# Fitting a minibinder to a Rhodomicrobium response regulator receiver

How can one small protein satisfy exposed backbone, oily side chains and scattered charges at once? This site on a response regulator receiver from Rhodomicrobium presents all three, across an extended N-terminal segment and neighboring helices and loops. A binder displaces water from each and must offer suitable partners in return.

Target sequence: MTLDVFSMDYRFGYADRMSSDSEMPLQGAKILVAEDDAILAFDISILLQKAGASILGPAVTLNHTMTIAANTPMSAALLDVSLRGEEVFPAARVLTERGVGVVFYTGYAEVDKLKREWPNAEVLTKPAPPRRLVDAVARAWGESTVV

Starting design, a minibinder of 94 residues: MTLEGVVTIKAKTLKGKKIEIPYVIRVFEDKDGWKAKEMVTNEDEEIAEKMKKKADKFLEKLEKAKNPKEHEKMFKKAPEKILEIAEEVIEELQ

Predicted starting complex, target first:
């Protein structure tokens, strides 16, 4: 077996934590998180876990997102539009065909086009307040359950 | 006061399969003292889970460092430690 490190990236710094809410609106939910910035994916995962969810992934690539989207039961998904230069839409399509509620959380500039093409998905622009992110995911989970 | 970093391990198996393992580590102070948290993810969830378990003792050491200068010194060793853990896990699963 050959194992090489091709890149090692770390940063010193001080960063604010995302605030948590004492409510548990996601208690028992399983949420797919797709975000290619590993530190942001970590922040989102902690935030949603503090709201009661368990996290699928988080996935930093489209391929990993697709594998989870196709094969894993879940409550809702929080997706960036771009994952390392690849658009997430194939995974979003699989999820919506399965009836899974989708929230797009993105710096993507064409929000109106995204809302037209994905009328049942909520779109949040980065950065969003933690409460709005949690509430959007909770709404997506509520829309996922037909009954 | 928070120290954070990402160590990304890239490897090739003997069969030529490419593996990428981002590992986020954060050391911070909360009301109960210093805490160390990590996130590791991989398409092969067993790799991620085994790495998380093997990192426990290193995280405990980070939590017990006595001052910010010692935290920083130990934190700078994270890339080498996480690489060592990744090598062990990948060898066990190959």

All structures and binding outcomes here are computational estimates, and none has been measured. Each mutant is made from the best design so far and compared with it.

## The binder's sheet and second helix

Problem: A mutant combines Ile9 to Ser in the binder's first strand with Glu20 to Arg in its second. How does it fare?

Solution: Computed binding goes down, and the pair is dropped. Ile9 only grazes target Leu3 and Val5, while Glu20 forms a salt bridge with target Arg84. The mutant cannot be placed reliably. Arginine facing arginine suggests repulsion, but the serine may contribute too.

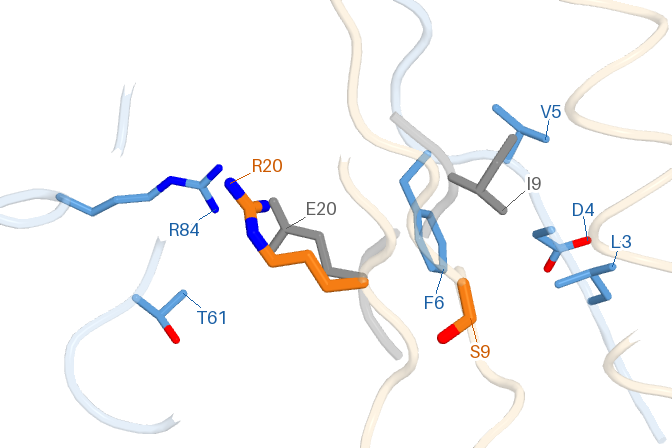
Ile9 to Ser and Glu20 to Arg are overlaid on the earlier pose near target Leu3, Val5 and Arg84, with old side chains gray, new ones orange and target residues blue. Only one of the repeated predictions is pictured each time, with dashes for its possible hydrogen bonds; only those that persist from model to model count as bonds in the text.

Problem: What follows from Lys76 to Trp together with Ile90 to Asp, both in the binder's second helix?

Solution: The pair is expected to hurt and is set aside. Lys76 brushes target Tyr10, and Ile90 rests against target Met1 and Leu3. No dependable pose emerges for the mutant. A carboxylate probably suits those oily neighbors poorly, although neither change is tested alone.

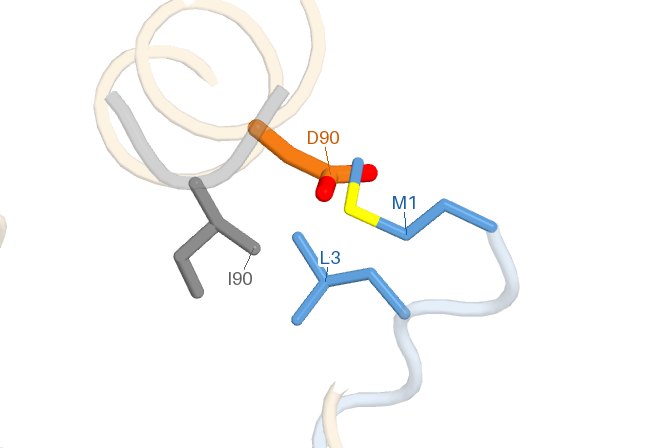
Ile90 to Asp is overlaid on the earlier pose beside target Met1 and Leu3.

Problem: In the binder's first strand, what does Val6 to Leu do?

Solution: Computed binding goes up, and Leu6 is kept. Like valine, leucine lies against target Ile39, but it also makes a backbone hydrogen bond with target Arg11. The longer side chain may reach the target helix while letting the strands pair more comfortably. Elsewhere, binder Glu45 gains a hydrogen bond to target His64.

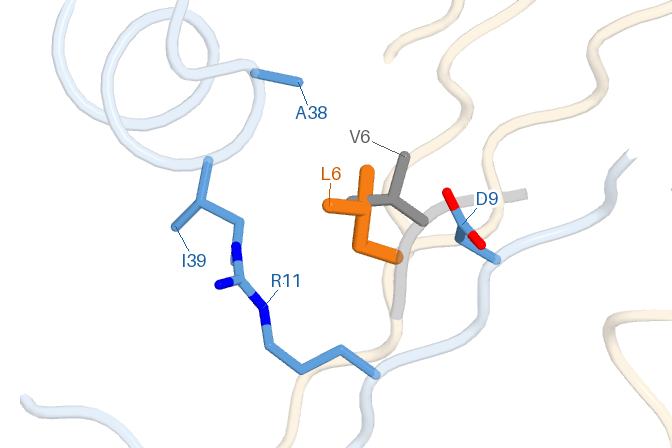
Val6 to Leu is shown with target Arg11, Ala38 and Ile39.

Problem: How does Val24 to Phe, in the binder's second strand, affect binding?

Solution: This mutant is predicted to bind more tightly, so Phe24 carries forward. Valine touches target Ala38, Ile39 and Phe42, whereas the ring sits further along that helix, on Phe42 and Ile46. Binder Leu6 and Pro22 also gain contact with target Phe42. Better hydrophobic packing apparently outweighs the lost salt bridge between binder Arg26 and target Asp43.

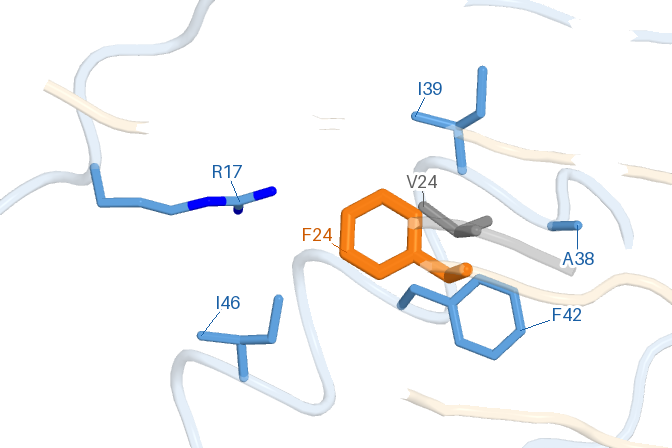
Val24 to Phe appears with target Ala38, Ile39, Phe42 and Ile46.

## Along the target's N-terminal segment

Problem: Glu72 to Asp shortens an acidic side chain in the binder's second helix. What is the effect?

Solution: The change is expected to hurt, and Glu72 stays. Glutamate lies against target Phe12 and Tyr14 and hydrogen-bonds to Tyr14. Aspartate keeps the bond but loses the packing, suggesting that glutamate's extra methylene supplies useful contact with the rings.

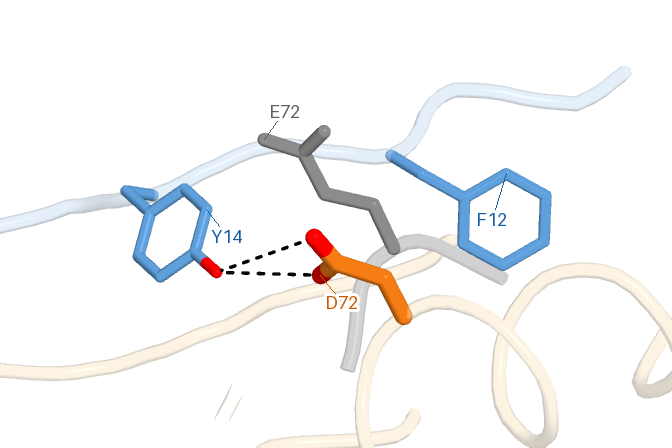
Glu72 to Asp is drawn beside target Phe12 and Tyr14.

Problem: What happens with Leu3 to Glu, early in the binder's first strand?

Solution: Computed binding goes down sharply, so leucine remains. It nestles against target Phe12 and Tyr14, where a carboxylate would probably shed water without finding a compensating charge. That is an inference from the old contacts, since the mutant's position is uncertain.

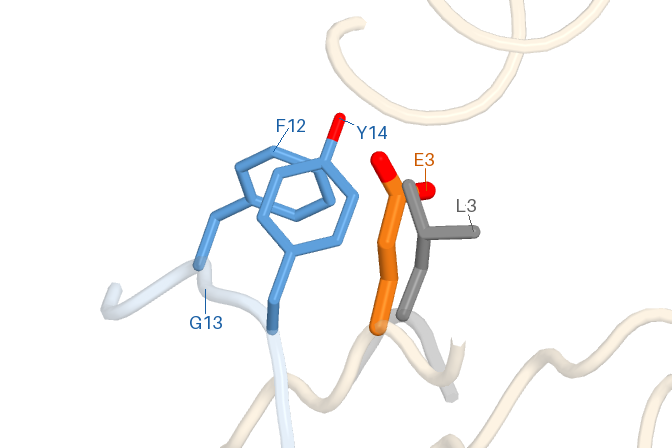
Leu3 to Glu is overlaid on the earlier pose with target Phe12, Gly13 and Tyr14.

Problem: How does the design respond to Ala78 to Leu in its second helix?

Solution: The change is expected to help, and Leu78 joins Leu6 and Phe24. Alanine has no consistent contact with the target, while leucine reaches target Tyr10, plausibly covering part of its ring. Binder Met39 also picks up contact with target Ile46, though binder Glu72 slips away from target Phe12.

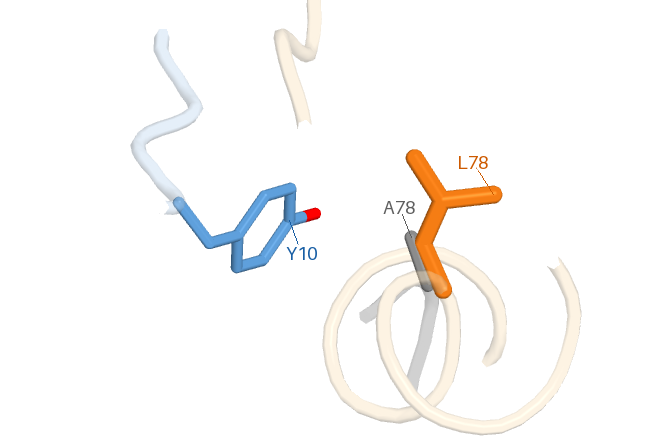
Ala78 to Leu is shown with target Tyr10.

## A binder loop and the second strand

Problem: Asn42 to Ser alters the loop after the binder's third strand. What is the outcome?

Solution: The mutant is predicted to bind far more weakly, and Asn42 is retained. Either residue only skims target His64, so local contacts do not explain the drop. Further away, binder Leu3 loses target Phe12 and binder Glu4 nears the like-charged target Asp43, which may reflect a wider shift.

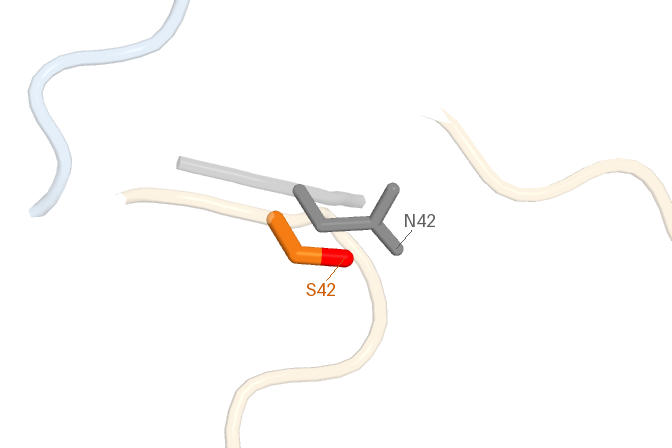
Asn42 to Ser is shown with no target residue close enough to draw.

Problem: What does Glu20 to Pro do in the binder's second strand?

Solution: It is expected to hurt greatly and is not kept. Proline cannot form glutamate's salt bridge with target Arg84, and the mutant has no trustworthy pose. With a constrained backbone and no amide hydrogen, proline may also distort the binder's own sheet.

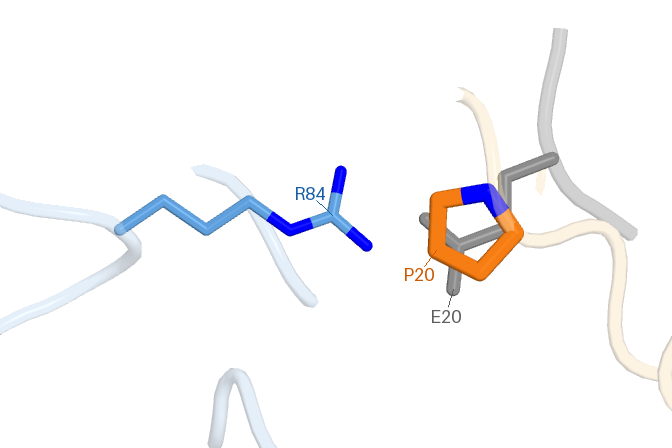
Glu20 to Pro appears with target Arg84.

## The first strand and the second helix

Problem: Thr2 to Val swaps a hydroxyl for a methyl at the start of the binder's first strand. How does it compare?

Solution: Computed binding goes down, so Thr2 stays. Both residues make the same backbone hydrogen bond with target Ala15, and the contacts leave the difference unexplained.

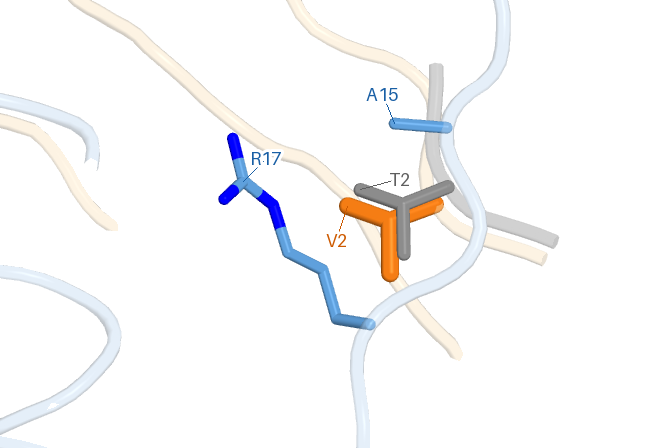
Thr2 to Val is drawn with target Ala15 and Arg17.

Problem: Further along that binder strand, what comes of Ala11 to Phe?

Solution: Predicted binding is about the same, and Ala11 remains. Both side chains meet target Leu3 and Val5. Binder Lys12 and Lys18 gain contact with target Phe6, but binder Leu83 loses target Val5 and binder Leu14 loses target Thr2. The gains and losses may cancel.

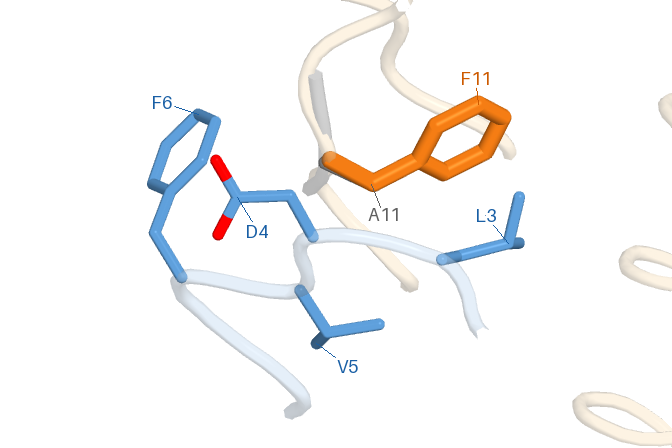
Ala11 to Phe is shown among target Leu3, Asp4, Val5 and Phe6.

Problem: Phe75 to Tyr adds a hydroxyl in the binder's second helix. What follows?

Solution: Much weaker binding is predicted, and Phe75 is retained. Both versions touch target Phe12 and keep a backbone hydrogen bond with target Tyr10. However, binder Glu72 loses its hydrogen bond and packing with target Tyr14, and binder Leu3 loses target Gly13. Accommodating the hydroxyl may displace these neighbors.

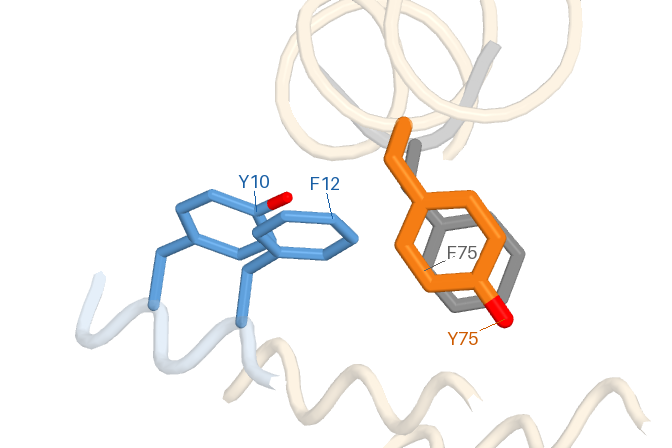
Phe75 to Tyr appears beside target Tyr10 and Phe12.

Problem: How does Glu4 to Asn, in the binder's first strand, turn out?

Solution: Computed binding goes down steeply, so Glu4 stays. Asparagine preserves the backbone hydrogen bond with target Gly13 but gives up the salt bridge to target Arg17 and the contact with target Ala15. Length and negative charge seem to matter here beyond strand pairing.

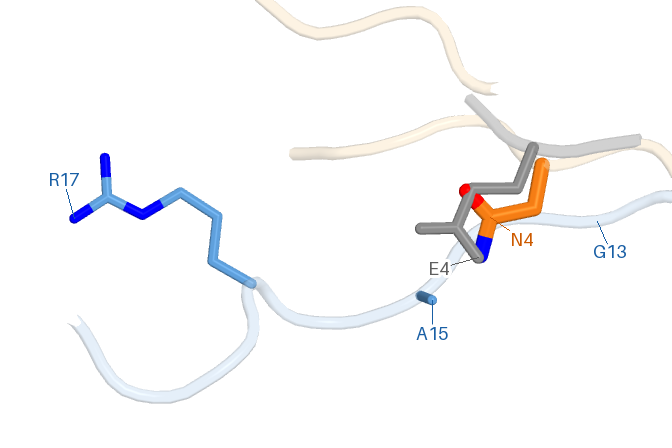
Glu4 to Asn is drawn with target Gly13, Ala15 and Arg17.

Problem: At the end of the same binder strand, what is the effect of Lys12 to Ile?

Solution: Computed binding is essentially unchanged, and the change is not adopted. The backbone hydrogen bond with target Asp4 persists, and isoleucine adds contact with target Phe6. An extra hydrophobic contact need not bring a predicted gain.

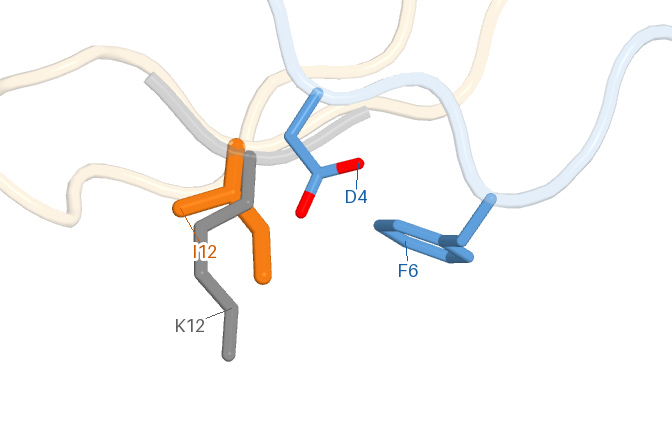
Lys12 to Ile is shown with target Asp4 and Phe6.

## Across the binder's sheet

Problem: Glu20 to Gln puts an amide in place of an acid in the binder's second strand. What results?

Solution: The mutant is predicted to bind more weakly, leaving Glu20 in place. Glutamine loses the salt bridge to target Arg84 and only brushes target Ala38 and Ile39. Binder Glu43 takes up Arg84, but binder Glu4 loses its bridge to target Arg17. A preference for negative charge at position 20 would fit the arginine, proline and glutamine mutants alike.

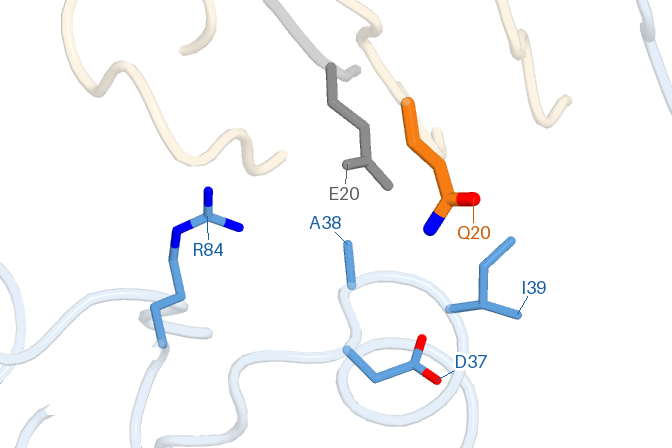
Glu20 to Gln appears with target Ala38, Ile39 and Arg84.

Problem: What happens when Leu6 to Phe and Lys12 to Phe are combined in the binder's first strand?

Solution: Computed binding goes up, and both changes are kept. Binder Phe6 retains leucine's contacts with target Ile39 and Phe42 and adds target Ala38. Binder Phe12 gains contact with target Phe6. Their backbone hydrogen bonds, to target Arg11 and Asp4 respectively, survive. Broader hydrophobic coverage is a plausible reason, but neither change can be credited alone.

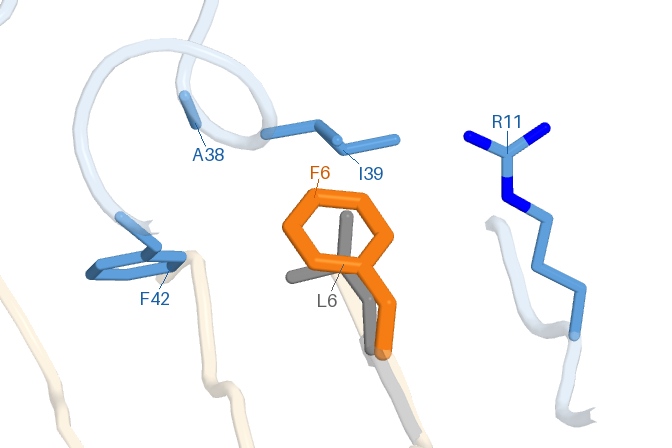
Leu6 to Phe is drawn with target Arg11, Ala38, Ile39 and Phe42.

Problem: How does Val7 to Arg, also in the binder's first strand, fare?

Solution: The change is expected to hurt badly, and Val7 stays. Valine sits against target Met8, and the mutant cannot be positioned with confidence. A long, charged side chain probably fits poorly where a compact, strand-favoring one meets methionine.

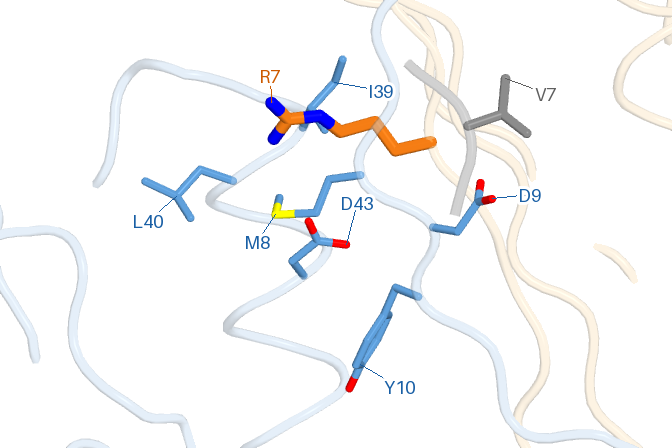
Val7 to Arg is shown with target Met8, Asp9, Tyr10 and Ile39.

## The whole interface

The best design overall carries Val6 to Phe, Lys12 to Phe, Val24 to Phe and Ala78 to Leu, and is predicted to bind far more tightly than the start.

Its sequence: MTLEGFVTIKAFTLKGKKIEIPYFIRVFEDKDGWKAKEMVTNEDEEIAEKMKKKADKFLEKLEKAKNPKEHEKMFKKLPEKILEIAEEVIEELQ

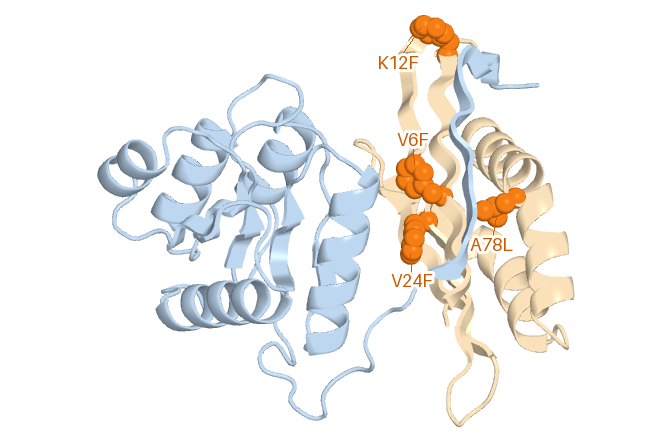
The whole complex shows the target in pale blue and the binder in pale orange, with side chains that differ from the start as orange spheres.

The predictions favor a binder whose first strand pairs with the target's N-terminal backbone while its sheet covers target Ala38, Ile39, Phe42 and Ile46. That helical patch suits large hydrophobic side chains: phenylalanine at binder position 24, and at position 6 leucine or, alongside binder Phe12, phenylalanine.

Along target Met8, Tyr10, Phe12 and Tyr14, they favor nonpolar binder Leu3, Val7 and Phe75, plus the full reach of Glu72. Leucine is also preferred to alanine at binder position 78, although its contact with target Tyr10 is not evident in the final model. Binder Glu4 and Glu20 supply the negative charges opposite target Arg17 and Arg84.

The predictions argue against placing charges on oily surfaces, removing either of those salt bridges, shortening binder Glu72 or adding a hydroxyl to binder Phe75. Hydrophobic changes at binder position 11 or 12 alone bring no clear gain, and binder Thr2 and Asn42 are worth retaining even though their own contacts do not show why.